# Designing a nanobody against a viral nucleotide modification associated protein

The target is a nucleotide modification associated domain-containing protein from a prokaryotic dsDNA virus: MTRKKMESLIQKIFSQIQKMREAGQKEYARKTSNAFANFERVADHIECTREKVLMVYLLKHIDGISSYVNGHKSQREDVRGRITDAIVYLCLLWGMVEDDGKKSRNAKYLKEIKNG

The starting binder is a nanobody of 118 residues: QVQLQESGGGLVQPGGSLRLSCAASGSTSNINGIGWYRQVPGKERELVATIIGDDLTNFADSARGRFTISRGNAKNTVYLQMNNLKPEDTAVYYCWSRKLLSLGDGTWGQGTQVTVSS

Here is the predicted structure of the unmutated complex.
């Protein structure tokens, strides 16, 4: 694996992830615009945070990746599917972090208005 | 909610060719992985050829150079072209698919028999 080939692979991985997300959005567009809806529904049901729900799902995929790393490569499913899922979950987690930052700034702004 | 239907198996002489087809139906919009595994009785199922996304292919060493894998125009069909078949290729061939972000190991078809014998 050369450095140039690795750079090209990274670009391809993210391009394909984006294509798959766009296809899924077309299928589910009528139901909700909230990217975190399923995490929030499960979190409400079991009384935890949406980030904890995401981590549970991510760890399932990490278990699969660990099996590949520790097991015979020819006997496993194509591990790249599990790797793809882990990347997507980490991107979603990053999105939750961005969302929490906006939520905190909005709460501060509203508090300043009330005190004014 | 994905159903997989294989076709194209059969009996062929050494050196011959077969083309396997797999059609995916149901909720197929987020299929990330699709491809072919095979199983010889008494042995574990093994990867033959898979595609992640549109075109990130992978082949078992035994298949490399002899087999090709491709997706149909709608991306709900996968084909395995098997050339220069050997008796060692005799197995039940299973179509496999997996949705993006699925917690499970994916979905399997019922299998199609490939027999390479003179």
């Amino acid at each position: 694996m050369t450095r140039k080939k690795m750079e090209s692979l990274i670009q391809k991985i993210f391009s394909q992830i984006q294509k798959m997300r766009e296809a899924g959005q077309k299928e589910y567009a009528r139901k909700t615009s909230n990217a975190f809806a399923n995490f929030e529904r499960v979190a409400d049901h079991i009384e935890c945070t949406r980030e904890k729900v995401l981590m549970v799902y991510l760890l399932k995929h990490i278990d699969g990746i660990s099996s590949y790393v520790n097991g015979h490569k020819s006997q496993r499913e194509d591990v790249r599917g599990r790797i793809t899922d882990a990347i997507v979950y980490l991107c979603l987690l990053w999105g939750m972090v961005e969302d929490d930052g906006k939520k905190s700034r909005n709460a501060k702004y509203l508090k300043e208005i009330k005190n004014g | 909610q994905v159903q997989l239907q294989e076709s194209g198996g059969g009996l062929v002489q050494p050196g011959g060719s077969l083309r396997l087809s797999c059609a995916a139906s149901g909720s197929t919009s987020n299929i990330n992985g699709i491809g072919w595994y095979r199983q010889v009785p008494g042995k574990e199922r093994e990867l033959v050829a898979t595609i992640i996304g549109d075109d990130l292919t992978n082949f078992a060493d035994s298949a490399r150079g002899r087999f090709t894998i491709s997706r149909g125009n709608a991306k709900n069909t996968v084909y395995l072209q098997m050339n220069n078949l050997k008796p060692e290729d005799t197995a039940v061939y299973y179509c496999w698919s997996r949705k993006l972000l699925s917690l499970g190991d994916g979905t399997w078809g019922q299998g199609t028999q490939v027999t390479v014998s003179s």

The site is largely helical. The binder's CDR1 meets target M20 and E27, while CDR2 reaches K12, Q16, K19, R80 and the loop residue D78. CDR3 lies against target R82, D85, V88 and Y89. Numbering is sequential along each chain, with no antibody scheme applied.

All structures and binding effects here are computed predictions, not measurements. Each round mutates the incumbent, the best design so far, and is compared with it.

## Round 1: D55A/L101E

Binder D55, in CDR2, forms a salt bridge with target K12 and a hydrogen bond with Q16. L101, in CDR3, rests against target D85, V88 and Y89. Assuming the binder acquires D55A/L101E, the complex is predicted to be less stable, so the incumbent stays.

A55 loses both bonds. E101 gains a salt bridge with target R21, which probably cannot repay that loss and the cost of placing a charge beside V88.

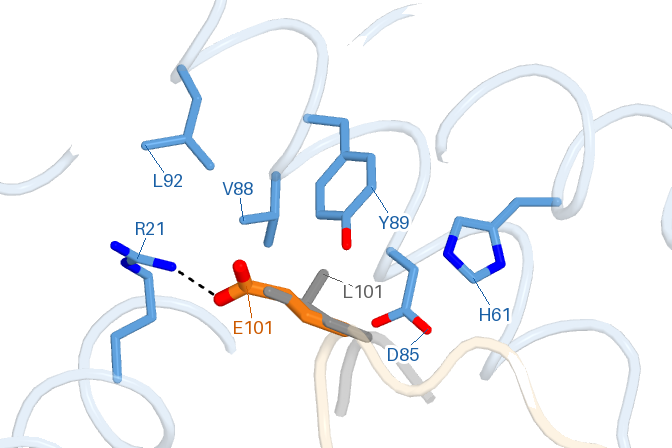
L101E near target R21, D85, V88 and Y89, with the old side chain gray, the new one orange and target residues blue. Each close-up shows one of several predicted models, with close polar atoms joined by dashes; a bond that most other predictions lack is treated as absent in the text.

## Round 2: N30H/L101F

Binder N30, in CDR1, only grazes target M20, A23 and G24, while L101 lies against V88 and Y89. The prediction for N30H/L101F is that binding is down.

The variant cannot be placed reliably on the target. Phenylalanine may crowd the leucine's site, but either mutation could be responsible.

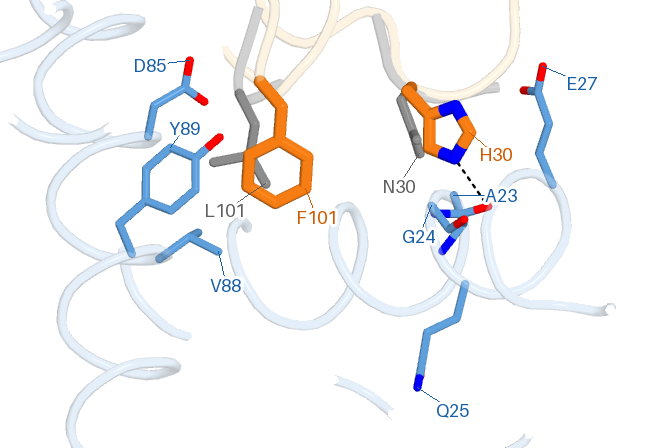
N30H/L101F with target A23, G24, E27, V88 and Y89.

## Round 3: G53L/D54E

In CDR2, binder G53 hardly reaches target Q16, and D54 pairs with K19. In this model, G53L/D54E appears to leave the binder better at binding the target. Both mutations enter the incumbent.

L53 nestles against target Q16, I17, M20 and T84. E54 keeps the K19 salt bridge and adds contact with Q16, although binder S27 loses its bond to target E27. Covering a mostly nonpolar helical patch is the likely benefit, but the mutations are not separated.

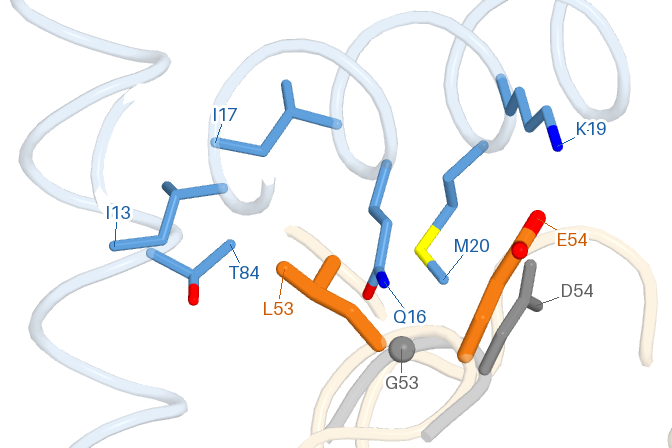
G53L/D54E beside target Q16, I17, K19, M20 and T84.

## Round 4: N30S/L56I

Binder N30 remains peripheral. L56, in CDR2, leans on target K12 and hydrogen-bonds to R80 through its backbone. With N30S/L56I, the complex is expected to be less stable.

S30 stays marginal, and I56 keeps the K12 contact but loses the R80 bond. Isoleucine branches closer to the backbone than leucine, which may shift the loop.

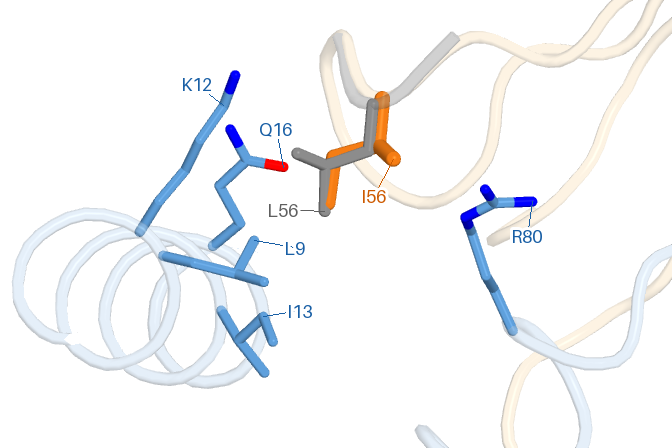
L56I near target L9, K12, Q16 and R80.

## Round 5: D55G/L56Y

Together, binder D55 and L56 engage target K12, Q16 and R80. The computed call for D55G/L56Y is that binding is down.

G55 makes no lasting contact. Y56 touches target L9 and R80 without the backbone bond, and binder L53 leaves I17, M20 and T84. A flexible glycine beside a bulky ring probably rearranges CDR2.

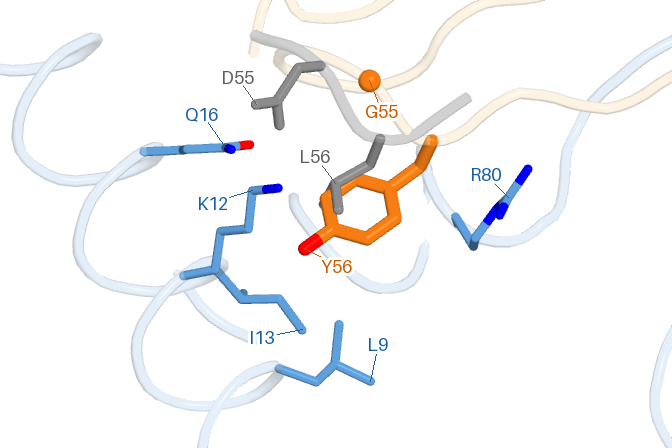
D55G/L56Y with target L9, K12, Q16 and R80.

## Round 6: I52L/D55G

Binder I52, in CDR2, sits against target D78, R80 and G81, while D55 holds K12 and Q16. In this model, I52L/D55G appears to leave the binder far worse at binding.

L52 trades target D78 and G81 for Q16, and G55 disengages. Binder L53 again loses target I17 and T84, suggesting that the damage spreads along the loop.

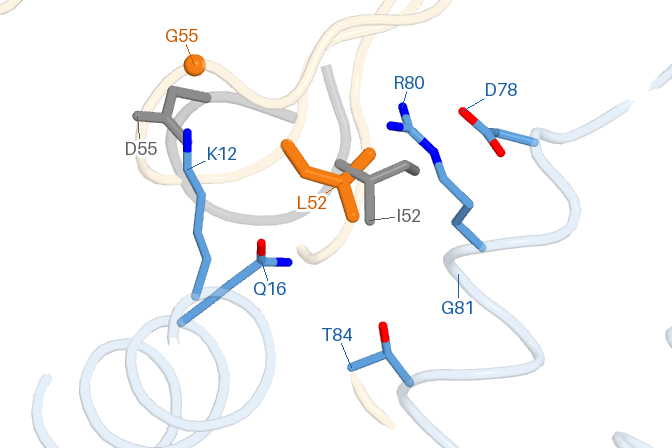
I52L/D55G near target K12, Q16, D78, R80 and G81.

## Round 7: R98H/G104A

In CDR3, binder R98 forms a salt bridge with target D85 and bonds to the G81 backbone, but lies near the like-charged R82. The binder's G104 backbone bonds to R82. Given R98H/G104A, the complex is predicted to be about as stable as before, and neither mutation is kept.

H98 hydrogen-bonds to target D85 and A104 keeps the backbone bond, while binder D105 loses its salt bridge with R82. Reduced repulsion may offset the lost charge pairs.

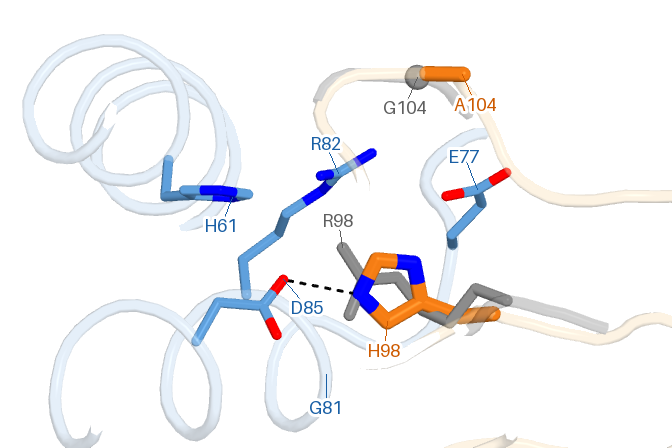
R98H/G104A with target G81, R82 and D85.

## Round 8: L53G/S102A

Binder L53 covers the target patch around I17 and M20, and the backbone of S102, in CDR3, bonds to target H61. For L53G/S102A, predicted binding is sharply down.

G53 gives up the patch, and A102 loses the H61 bond. The result supports a role for leucine in round 3, although S102A may share the blame.

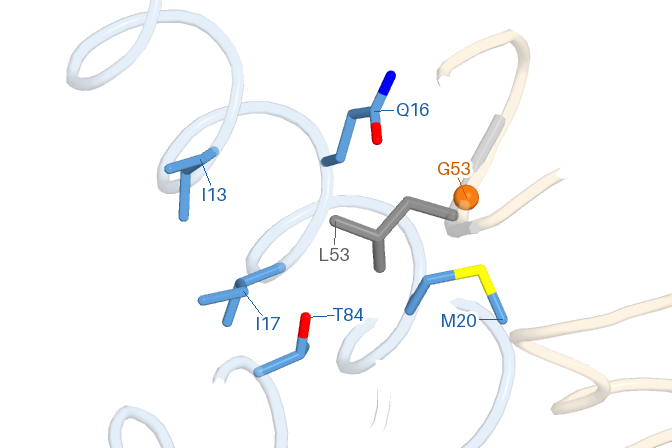
L53G beside target Q16, I17, M20 and T84.

## Round 9: N58Y/S102G

Binder N58, in CDR2, only brushes target D78 and R80, while S102 bonds to H61. In this model, N58Y/S102G appears to leave binding essentially unchanged, so the incumbent stands.

Y58 makes no firmer contact. G102 preserves the H61 bond, which is made by the backbone and needs no serine hydroxyl.

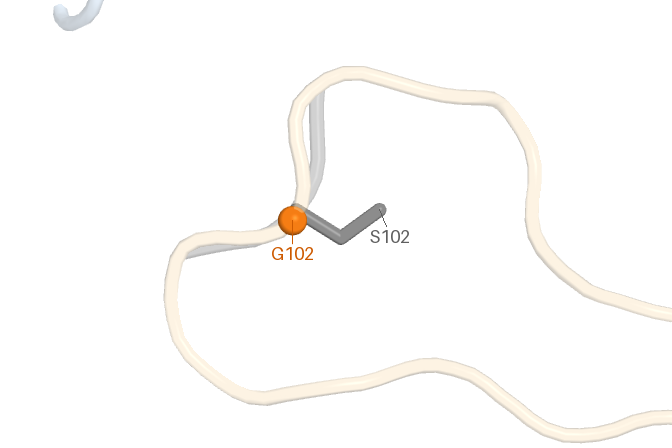
S102G, with no target residue close enough to be drawn.

## Round 10: L56I/S102G

Binder L56 and S102 make backbone bonds to target R80 and H61, respectively. Should the binder acquire L56I/S102G, the complex is expected to be less stable.

G102 keeps its bond, but I56 again loses its own, and new bonds from binder N58 to target D78 and R80 do not compensate. Since S102G seems tolerated in round 9, L56I is the likelier cause.

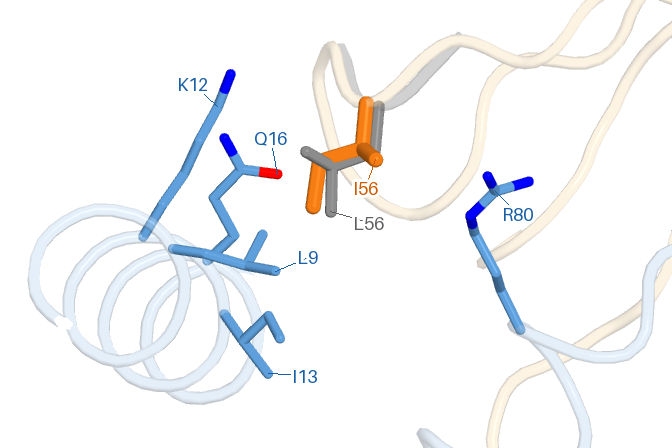
L56I with target L9, K12, Q16 and R80.

## Round 11: L56V/D105Y

Binder L56 contacts target K12 and R80. D105, in CDR3, pairs with target R82 while lying near the like-charged E77. The modelled verdict on L56V/D105Y is that binding is far down.

V56, branched like isoleucine, also loses the R80 bond. Y105 exchanges the salt bridge for contact with target R76. Losing both arginine bonds plausibly explains the large drop.

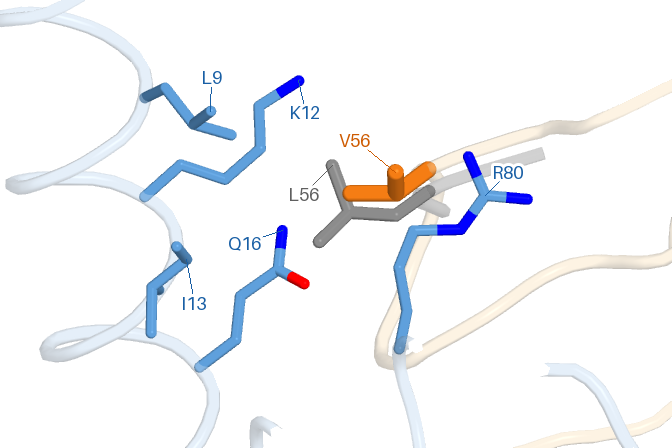
L56V near target L9, K12, Q16 and R80.

## Round 12: I52L/R98Y

Binder I52 and R98 both touch target G81, and R98 also pairs with D85. In this model, I52L/R98Y appears to leave the binder much worse at binding.

No dependable complex emerges. Tyrosine may fit poorly between target G81 and D85, but I52L also accompanies the large loss in round 6.

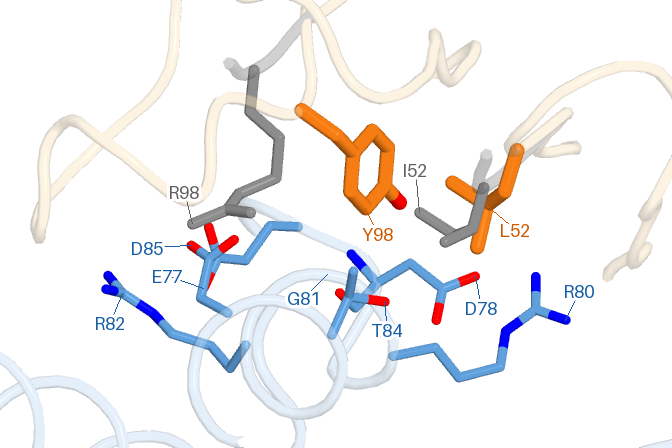
I52L/R98Y, laid onto the earlier design's pose, with target D78, R80, G81 and D85.

## Round 13: R98L/K99Y

Binder R98 bonds to target G81 and D85, while its neighbor K99 only skims D85. With R98L/K99Y, the complex is predicted to be far less stable.

Again the binding position is uncertain. Unlike histidine, leucine offers no side-chain hydrogen bond to target D85, and removing two positive charges near that acid may compound the loss.

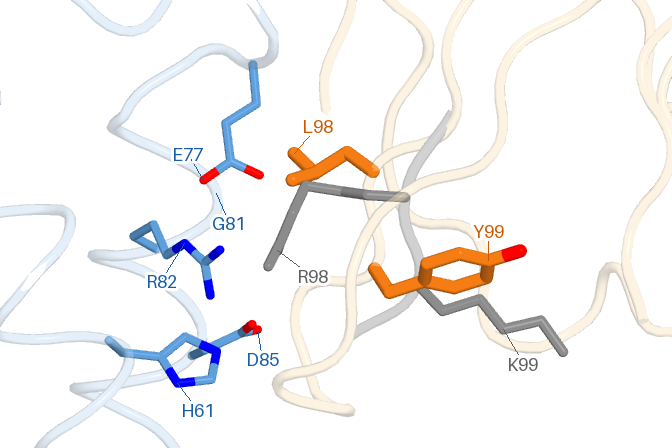
R98L/K99Y, laid onto the earlier design's pose, near target G81, R82 and D85.

## Round 14: E54D/D55R

Binder E54 and D55 pair with target K19 and K12, respectively. The forecast for E54D/D55R is that binding is steeply down.

The variant finds no convincing position. Aspartate at 54 pairs with target K19 in the starting design, so suspicion falls on R55, which would bring a positive charge toward K12.

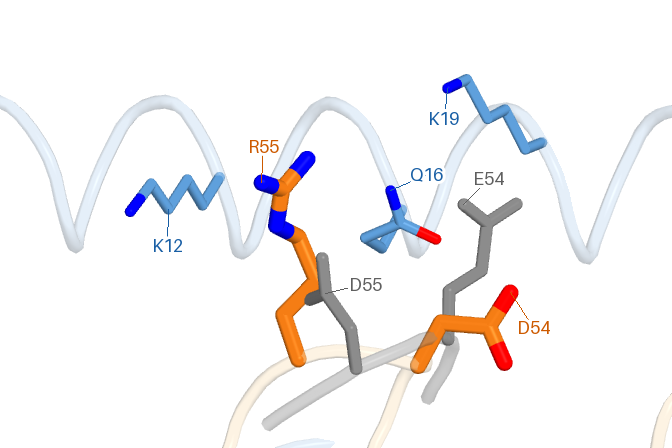
E54D/D55R with target K12, Q16 and K19.

## Round 15: I52V/D55E

Binder I52 touches target D78, R80 and G81, and D55 bonds to K12 and Q16. In this model, I52V/D55E appears to leave the binder worse at binding.

The smaller V52 loses target G81. E55 retains Q16 but not K12, and binder E54 loses its salt bridge with K19. Side-chain length seems to matter even when charge is preserved.

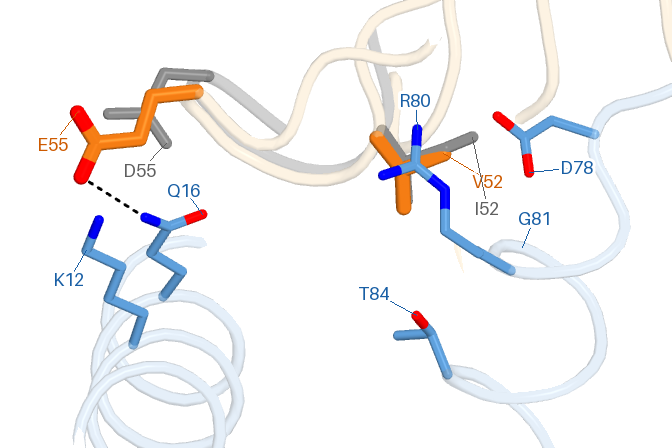
I52V/D55E near target K12, Q16, D78, R80 and G81.

## Round 16: D55N/D105N

Binder D55 and D105 form salt bridges with target K12 and R82, respectively. Assuming the binder acquires D55N/D105N, the complex is predicted to be roughly as stable as before. The incumbent remains.

N55 hydrogen-bonds to target Q16, and N105 to R82 without repelling E77. Asparagine's similar shape and hydrogen bonding apparently suffice, so neither salt bridge looks essential.

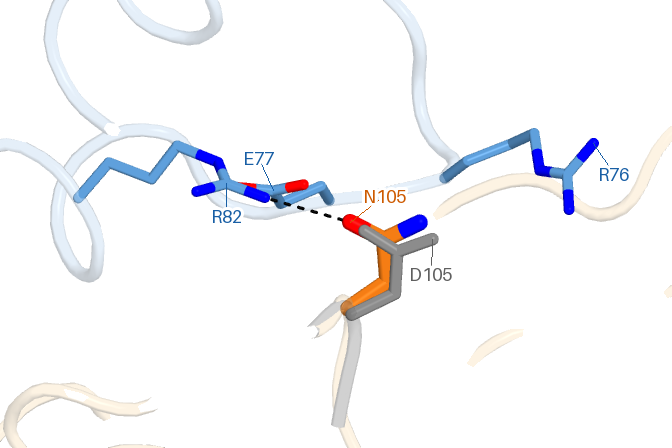
D105N beside target R76, E77 and R82.

## Round 17: T57Y/S102K

Binder T57, in CDR2, and S102 use their backbones to bond to target R80 and H61, respectively. The computed call for T57Y/S102K is that binding is flat, and neither mutation is adopted.

Both bonds survive, probably because the side chains contribute little. Binder W96 and G106 gain hydrogen bonds to target E77 without evident benefit.

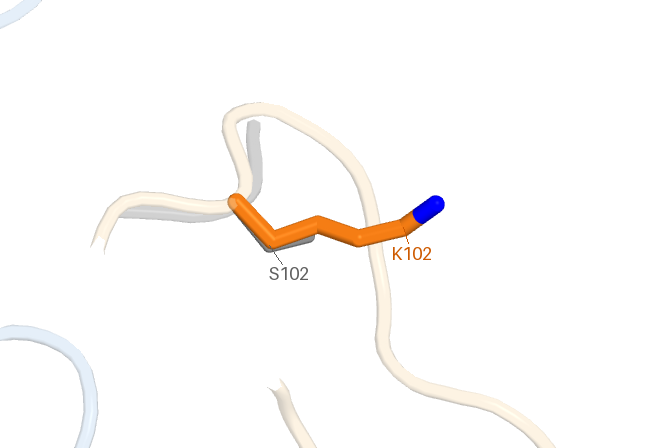
S102K, with no target residue near enough to be shown.

## Round 18: N58R/S102L

Binder N58 lies at the fringe of target D78 and R80, and S102 bonds to H61. In this model, N58R/S102L appears to leave the binder better at binding. This variant becomes the incumbent.

R58 forms a salt bridge with target D78 and rests against R80, while the L102 backbone bonds to both H61 and D85. The binder's W96 and G106 bonds seen in round 17 return. Arginine's reach and charge suit the acidic loop, though either mutation could supply the gain.

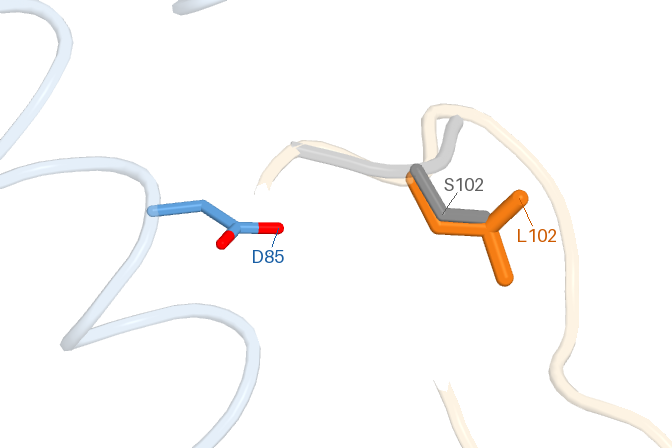
S102L beside target D85.

## Round 19: N32G/T57N

Binder N32, in CDR1, rests on target M20, while T57 now has only slight contact with R80. Given N32G/T57N, the complex is expected to be less stable.

G32 largely releases target M20 and N57 stays marginal, although binder R98 gains a salt bridge with E77. Uncovering the methionine is the likely cost.

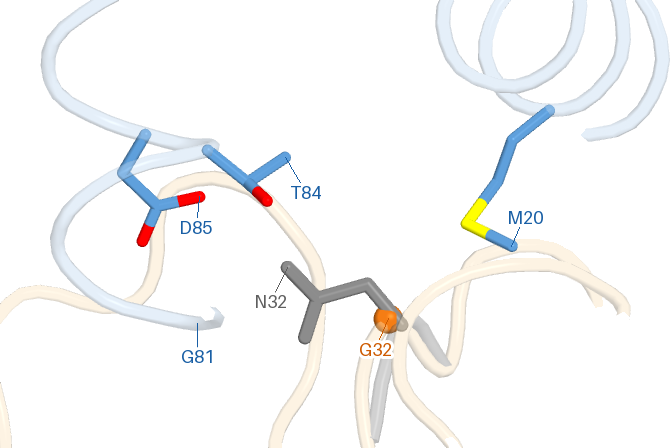
N32G with target M20, G81, T84 and D85.

## What the target wants

The best design comes from round 18 and carries G53L/D54E/N58R/S102L: QVQLQESGGGLVQPGGSLRLSCAASGSTSNINGIGWYRQVPGKERELVATIILEDLTRFADSARGRFTISRGNAKNTVYLQMNNLKPEDTAVYYCWSRKLLLLGDGTWGQGTQVTVSS

It is predicted to bind far better than the starting design, with moderate confidence in the modelled interface.

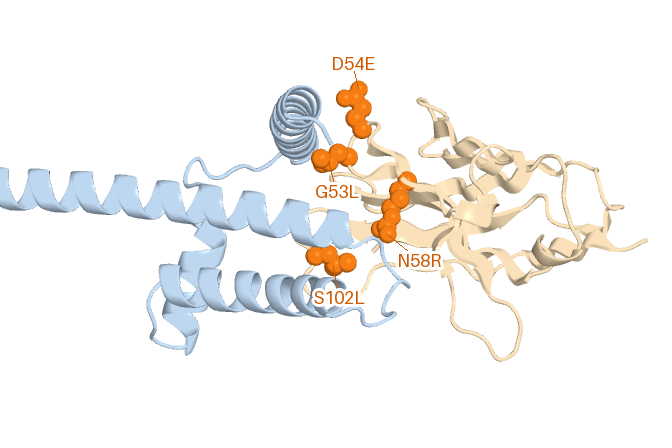
The final complex, with the target pale blue, the binder pale orange and side chains that differ from the start as orange spheres.

Because mutations come in pairs, individual preferences are inferences. In CDR2, the predictions favor leucine at 53 over target I17 and M20, an acid at 54 facing K19, and arginine at 58 reaching D78. They also favor keeping binder I52 and L56, with aspartate or asparagine at 55 to bond to target Q16.

In CDR3, they favor arginine or histidine at 98 facing target D85, leucine at 101 against V88 and Y89, and aspartate or asparagine at 105 beside R82. Binder position 102 works through its backbone and accepts varied side chains. In CDR1, N32 appears worth keeping against target M20.

The predictions discourage glycine at binder positions 32, 53 or 55, a positive charge facing target K12, early branching or a ring at 56, and leucine or tyrosine at 98.